Student: The target is the sigma 54 modulation protein / S30EA ribosomal protein from Planctomycetota.

Target sequence: MDWQIRGLNISLSKPLKKHTESKLIAPLRKFKNAVNKVVIRFQDADLANHHSEVSAKALVILSNGRVIEIEQTNRNYYDAINQLADRIKLNVSKNLNKQRDKQRRASTRRVGNLFKRRSSN

Starting minibinder: SLYEEMREFKREIAQILRDMGLRYSDDVPDGFYVSDGEDGKIAVLMPAKYKDELLERLKEKGFEVVEAQRLPNLDGDPDYDIMFLRIRRAQ

Modelled complex:
């Protein structure tokens, strides 16, 4: 699993980077080969002038090509990451369950129909 | 605002991909995905087979690829490996 942690208009502190790695990145590695890449972005939230508002956004690319993107706002980056980590784990789990259900249905219909479609565009 | 500039940038990139015959999808083997990035950049996900055409069109329209990574598609065809691209306006 590849991963990147970036800040927009902020200096990414070592404690914040370590928190993100332990809280979000490390748990995602436990999905084994299901997650290809994770990109985390921190920024001051562009919201109705709440100076204490911050944002964490995750872009997660699964090995099956599925993309999950979630943005979480909070009063501080640590709480934003905590909430984002929970939402990302739930969404990854849901996506893997959907993929498993599709594979079971394809097996019960016809043998060899494992891929939905290829684009020739 | 920076928010509006990034939104317009995403729209421009998405239009290029649509002009290539691709459609927006969060299931990338079926199409493309565009996310706003950091530092005025855009992230693009698409099947690897369309990379060369996108690069040509980006150059023509004044865009520059600053990062390119091929992510293996474990479900299948190497032509459908996922390209992760980071794009900016050319300087």
């Amino acid at each position: 699993m590849d991963w990147q942690i970036r800040g927009l208009n902020i200096s990414l502190s070592k404690p914040l980077k370590k928190h993100t790695e332990s809280k979000l990145i490390a748990p995602l590695r436990k999905f084994k080969n299901a997650v290809n890449k994770v990109v985390i972005r921190f920024q001051d939230a562009d919201l109705a002038n709440h100076h204490s508002e911050v944002s964490a956004k995750a872009l997660v690319i699964l090995s099956n090509g599925r993309v999950i993107e979630i943005e979480q706002t909070n009063r501080n980056y640590y709480d934003a990451i905590n909430q984002l980590a929970d939402r990302i784990k739930l969404n990854v789990s849901k996506n893997l369950n959907k993929q498993r259900d599709k594979q079971r249905r394809a097996s019960t219909r016809r043998v060899g129909n494992l891929f939905k479609r290829r684009s020739s565009n | 605002s920076l928010y509006e500039e990034m939104r317009e940038f995403k729209r421009e990139i998405a239009q290029i991909l649509r002009d290539m015959g691709l459609r927006y999808s969060d299931d990338v083997p079926d199409g493309f995905y565009v996310s706003d990035g950091e530092d005025g950049k855009i992230a693009v996900l698409m099947p690897a087979k369309y990379k060369d055409e996108l690069l040509e069109r980006l150059k023509e329209k004044g865009f520059e690829v600053v990062e390119a990574q091929r992510l293996p598609n474990l479900d299948g065809d190497p032509d459908y490996d996922i390209m992760f691209l980071r794009i900016r306006r050319a300087q």

Tutor: Every structure and binding outcome here comes from prediction, not measurement.

Student: With the starting binder as the template, what do L2→M, K49→R and P72→K do?

Tutor: Helix residue L2 grazes target N9. In the loops, K49 has no steady partner and P72's backbone hydrogen-bonds to target N36. Predicted affinity falls sharply, with no reliable pose. Proline's rigidity may shape that loop, though its effect isn't isolated.

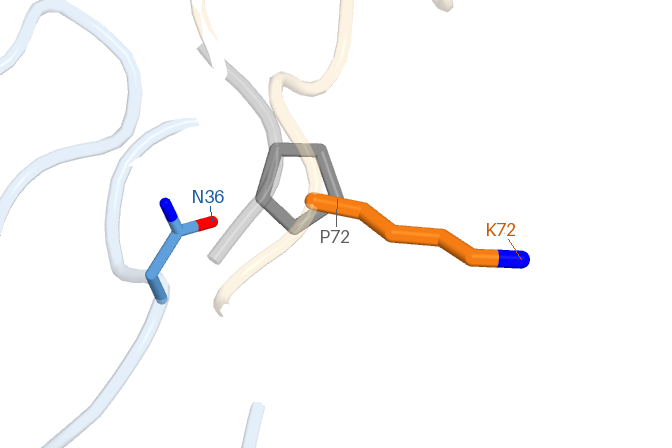
P72→K beside target N36, with the old side chain gray, the new one orange and target residues blue. Dashes in these pictures mark polar contacts in a single prediction; some don't hold up in repeat predictions, and the text doesn't count them.

Student: What about Y33→P and S35→D in the first strand?

Tutor: Both original residues touch target L59 and hydrogen-bond to target E69; Y33 also covers target V67. Computed binding goes far down, and placement is uncertain. Proline probably disrupts the strand, while aspartate could repel E69.

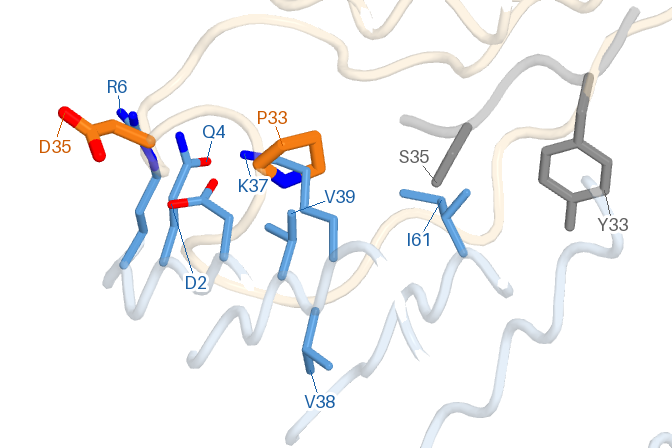
Y33→P and S35→D on the template's pose, with target residues including K37, V39 and I61.

Student: And Y33→R with R86→I?

Tutor: Y33 lies against target L59, V67 and E69; fourth-strand R86 hydrogen-bonds to target Q4. This mutant is far inferior by the score and has no dependable pose. Arginine may be a poor replacement for aromatic packing.

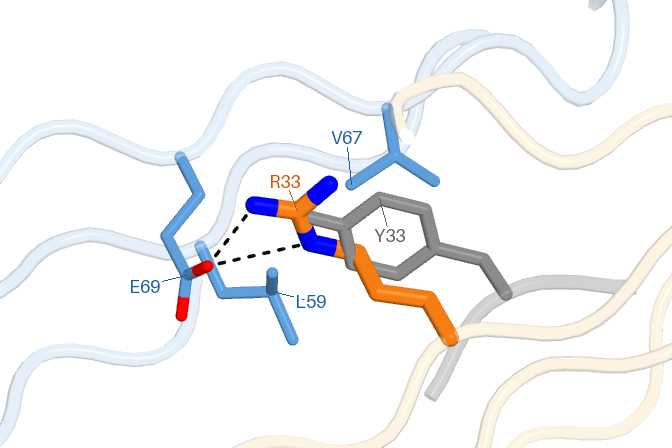
Y33→R beside target L59, V67 and E69.

Student: How about Y33→K with F84→W?

Tutor: Besides Y33's patch, this involves target K37 and V39, where fourth-strand F84 rests. Predicted affinity is much lower, and contacts are unresolved. Losing the tyrosine ring or crowding in tryptophan could be responsible.

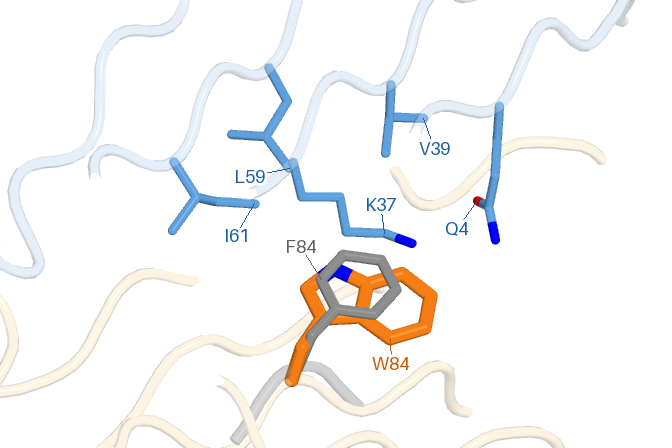
F84→W on the template's pose, near target K37, V39 and I61.

Student: What happens with D30→Y and I82→Y?

Tutor: Loop residue D30 lacks a steady contact, while fourth-strand I82 touches target G65. Computed binding goes down steeply. No trustworthy pose emerges; perhaps tyrosine is too bulky against G65.

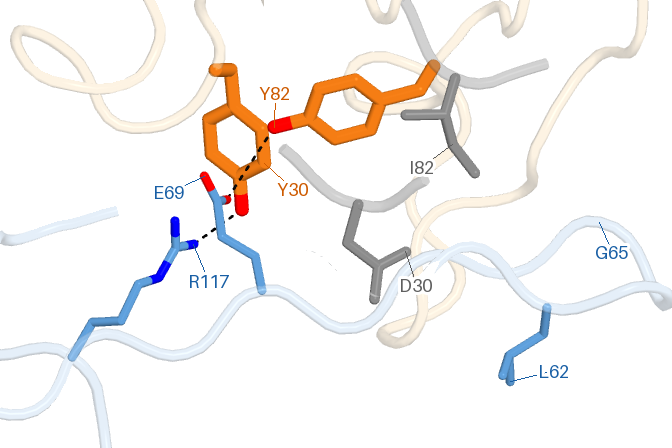
I82→Y and D30→Y with target L62, G65, E69 and R117.

Student: And the loop substitutions D26→Q and G76→D?

Tutor: D26 forms a salt bridge with target R66 and a backbone hydrogen bond with target V67; G76 has no stable partner. Predicted affinity falls greatly, leaving the pose uncertain. Neutral glutamine cannot keep the salt bridge, a plausible cause.

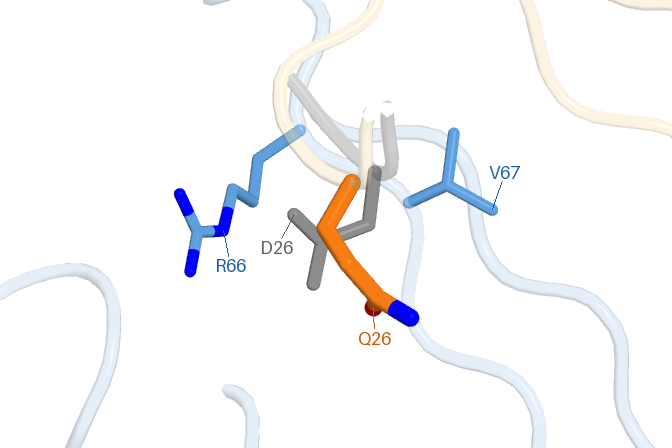
D26→Q on the template's pose, beside target R66 and V67.

Student: Suppose D26→Q comes with V28→N and E67→Y?

Tutor: D26 pairs with target R66, and loop residue V28 bonds backbone to backbone with target G65. Third-strand E67 hydrogen-bonds to target Q4 and pairs with target R6. The mutant is far inferior by the score, without a settled placement. Removing two acids facing arginines probably contributes.

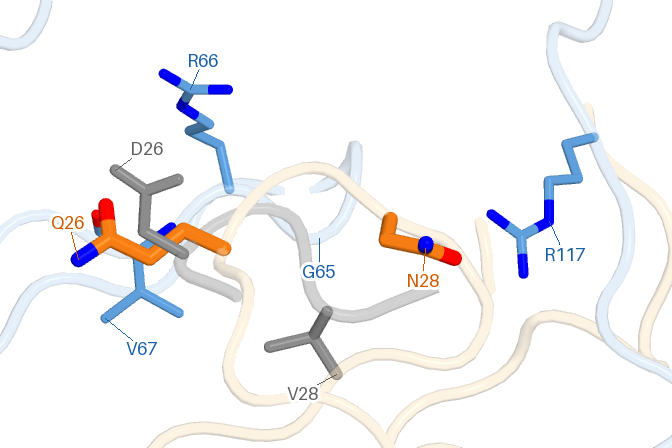
D26→Q and V28→N on the template's pose, near target G65, R66 and V67.

Student: What do R23→H, D39→N and R86→S do?

Tutor: In the loops, R23 has no lasting contact and D39 grazes target L8. R86 bonds to target Q4 but sits near the target's like-charged R6. Predicted affinity is about unchanged, so the template stays. H23 touches and hydrogen-bonds to target R117, N39 meets target L8, and S86 loses contact. The binder's G37 and E67 lose their bonds to target R41 and R6, respectively. Gains and losses may cancel.

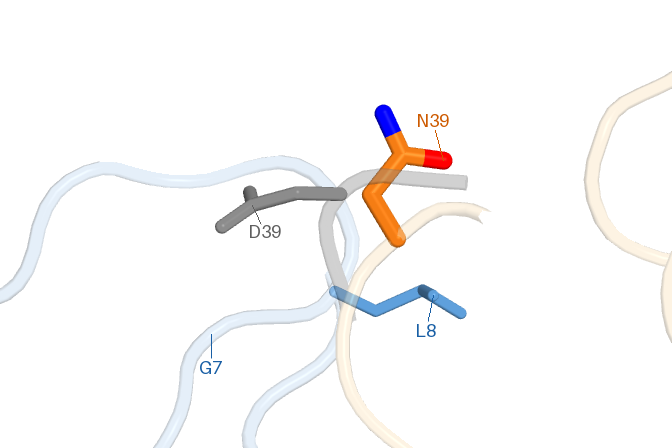
D39→N beside target G7 and L8.

Student: And L22→K with Y50→T?

Tutor: Neither loop residue steadily touches the target. Computed binding goes far down, with no credible pose. The contacts don't explain this.

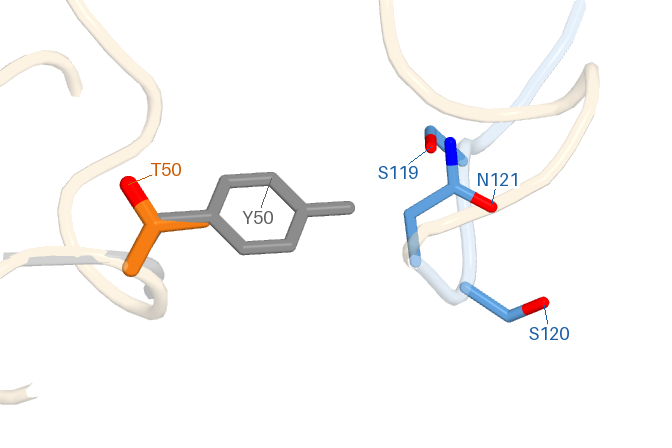
Y50→T on the template's pose, with target S119, S120 and N121.

Student: How do D26→W, L74→V and R86→Q fare?

Tutor: D26 engages target R66, and R86 target Q4. Loop residue L74 rests against target S63, their backbones hydrogen-bonded. Predicted affinity is far lower. New contacts are uncertain, but losing the salt bridge is again a suspect.

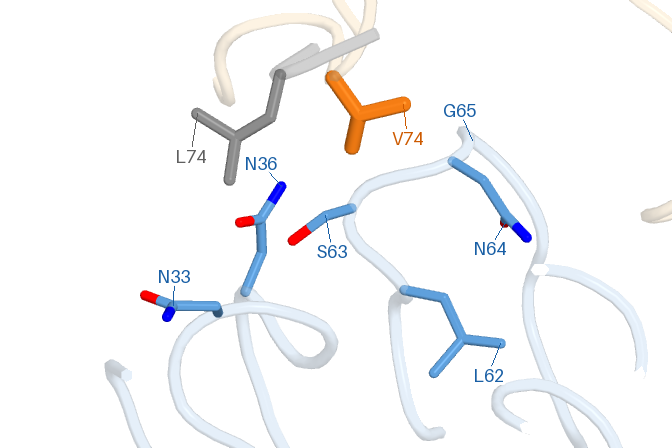
L74→V near target L62, S63, N64 and G65.

Student: What about L22→Y, Y50→L and Q69→E?

Tutor: Only third-strand Q69 has steady contacts, hydrogen-bonding to target D2 and K37. Predicted affinity falls heavily, and the binder cannot be placed reliably. Glutamate might repel D2, although changing binder positions 22 and 50 could suffice.

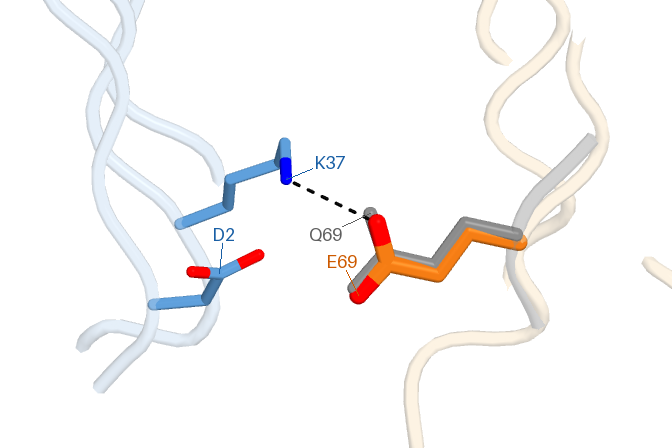
Q69→E beside target D2 and K37.

Student: And R23→K with D26→K?

Tutor: R23 has no regular partner; D26 pairs with target R66. By the score this mutant is far inferior, and its pose is unclear. Lysine at 26 probably turns attraction into repulsion.

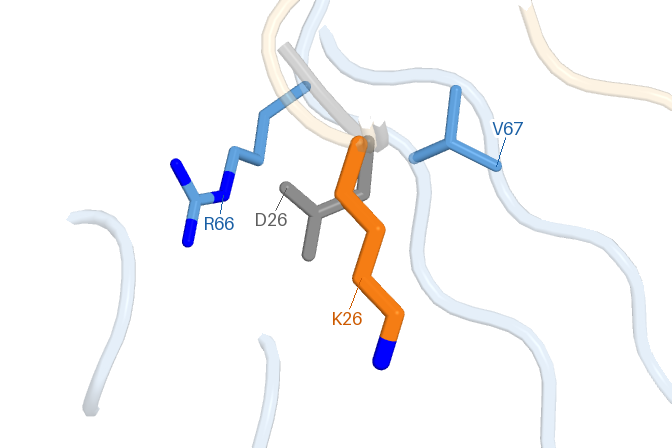
D26→K on the template's pose, beside target R66 and V67.

Student: What follows from E67→R, Q69→L and L74→I?

Tutor: E67 bonds to target Q4 and R6, Q69 to target D2 and K37, and L74 to target S63. Computed binding goes down sharply, with no convincing arrangement. Arginine may repel R6, and leucine cannot make glutamine's side-chain hydrogen bonds.

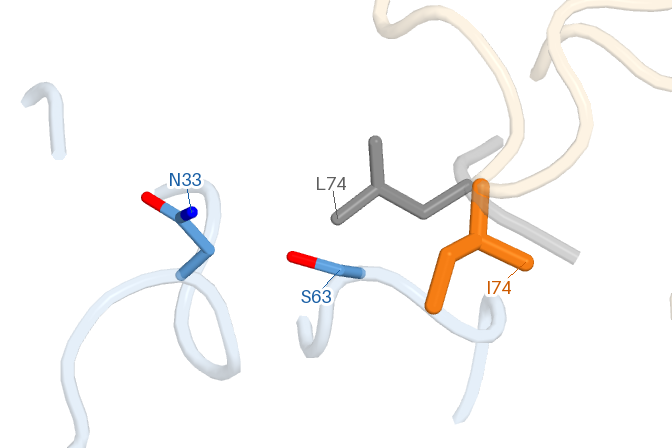
L74→I on the template's pose, with target N33 and S63.

Student: How about P29→T and G37→S?

Tutor: Loop residue P29 brushes target N64 and G65; first-strand G37 hydrogen-bonds through its backbone to target R41. Predicted affinity rises, and this becomes the template. Both new residues touch the target only lightly. However, the binder's V28 now packs against target G65 and V67, and its S35 bonds to target K57, while its I82 eases off G65. The benefit may come from neighbors settling differently.

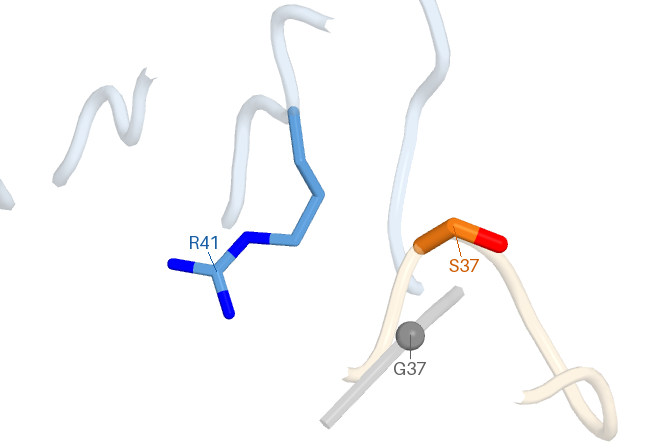
G37→S beside target R41.

Student: And V28→E, L74→E and F84→H?

Tutor: V28 contacts target G65 and V67, L74 target S63 and N64, and F84 target K37, V39 and I61. Predicted affinity is much lower, without a dependable pose. Polar replacements probably undermine this nonpolar packing.

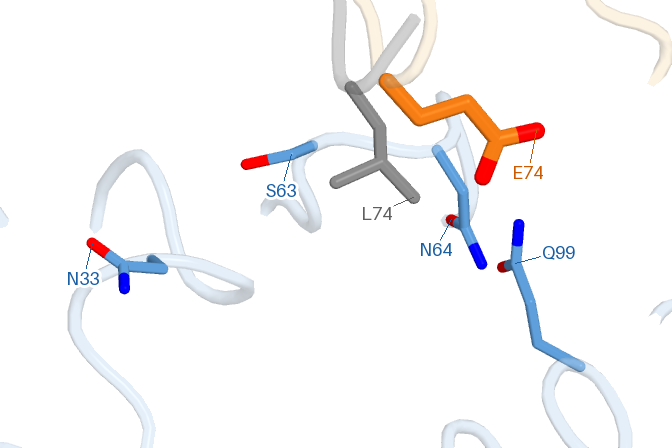
L74→E on the template's pose, near target S63 and N64.

Student: What do L74→V and I82→V do?

Tutor: L74 lies against target S63 and N64, and I82 skims target G65. Computed binding goes up, giving a new template. Both valines preserve those contacts. The binder's Y3 gains a bond to target D44's backbone, while its F84 leaves target I61. Smaller side chains may fit more easily. L74→V is evidently tolerated here, which casts suspicion on its earlier companions, especially D26→W.

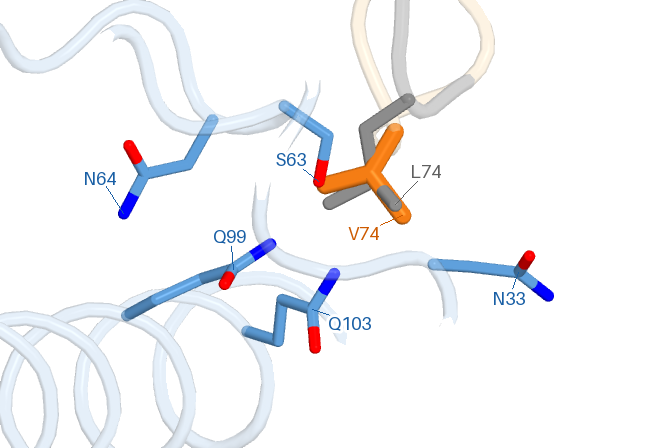
L74→V with target N33, S63 and N64.

Student: And N73→K with V74→S?

Tutor: Loop residue N73 grazes target S63 and N64, while V74 packs against both. Predicted affinity falls steeply, and placement is unreliable. Serine may offer too little nonpolar surface, though lysine could also contribute.

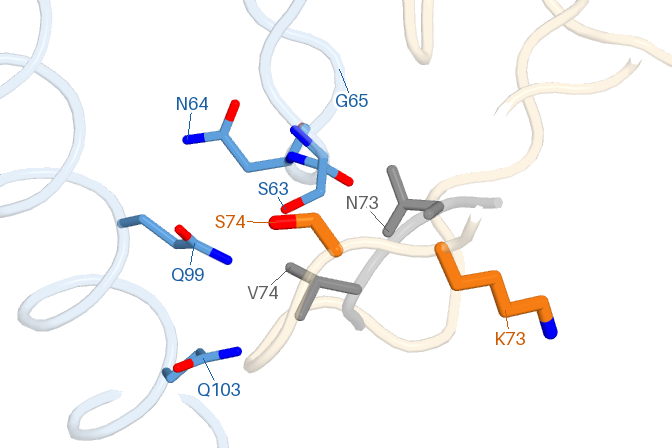
V74→S and N73→K on the template's pose, near target S63, N64 and G65.

Student: What about D27→V, A43→I and Y50→K?

Tutor: Loop residue D27 leans on target R66, second-strand A43 scarcely reaches target L59, and Y50 has no steady contact. The mutant is superior by the score and becomes the template. V27 still meets R66, K50 stays uninvolved, and the binder's I43 and L45 now pack against L59. Its S35 leaves L59 and bonds to target R41, and its Y3 loses the bond to target D44. Fuller hydrophobic cover of L59 plausibly helps, but no substitution is isolated.

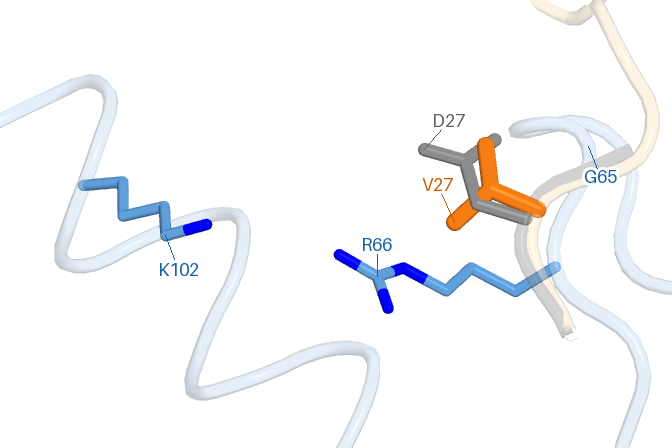
D27→V with target G65, R66 and K102.

Student: Which design is best overall?

Tutor: This template, carrying D27→V, P29→T, G37→S, A43→I, Y50→K, L74→V and I82→V. Its predicted affinity is far higher than the starting binder's, and its interface is modelled with confidence.

Final sequence: SLYEEMREFKREIAQILRDMGLRYSDVVTDGFYVSDSEDGKIIVLMPAKKKDELLERLKEKGFEVVEAQRLPNVDGDPDYDVMFLRIRRAQ

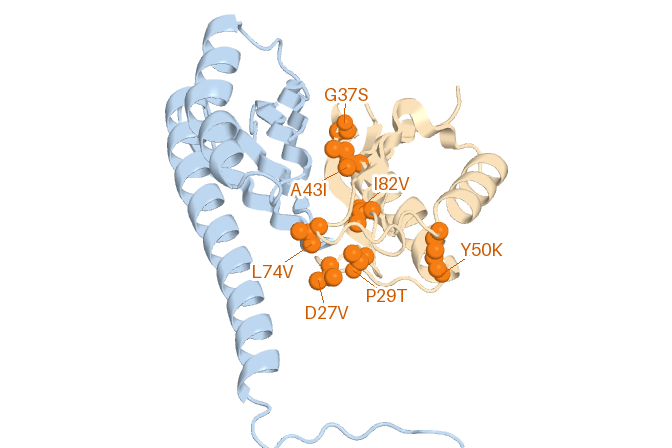
The final complex, with the target pale blue, the binder pale orange and side chains differing from the start as orange spheres.

Student: What does this target want from a binder?

Tutor: The predictions favor nonpolar cover over target L59, I61 and V67, supplied by the binder's aromatic Y33 and aliphatic V28, I43, L45 and L71. Binder F84 adds a ring against target K37 and V39, and a compact hydrophobe at 74 suits target S63.

Around that core, they favor an acid at binder position 26 for target R66, acids at 36 and 38 for target K57 and R6, and hydrogen-bonding side chains at 35, 67 and 69. The binder's loops should preserve their backbone bonds at 26, 28, 72 and 74.

They disfavor removing the binder's D26 charge or Y33 ring, making 28 or 74 polar, enlarging 82, and pairing like charges. Since the substitutions come in groups, each of these lessons remains an inference.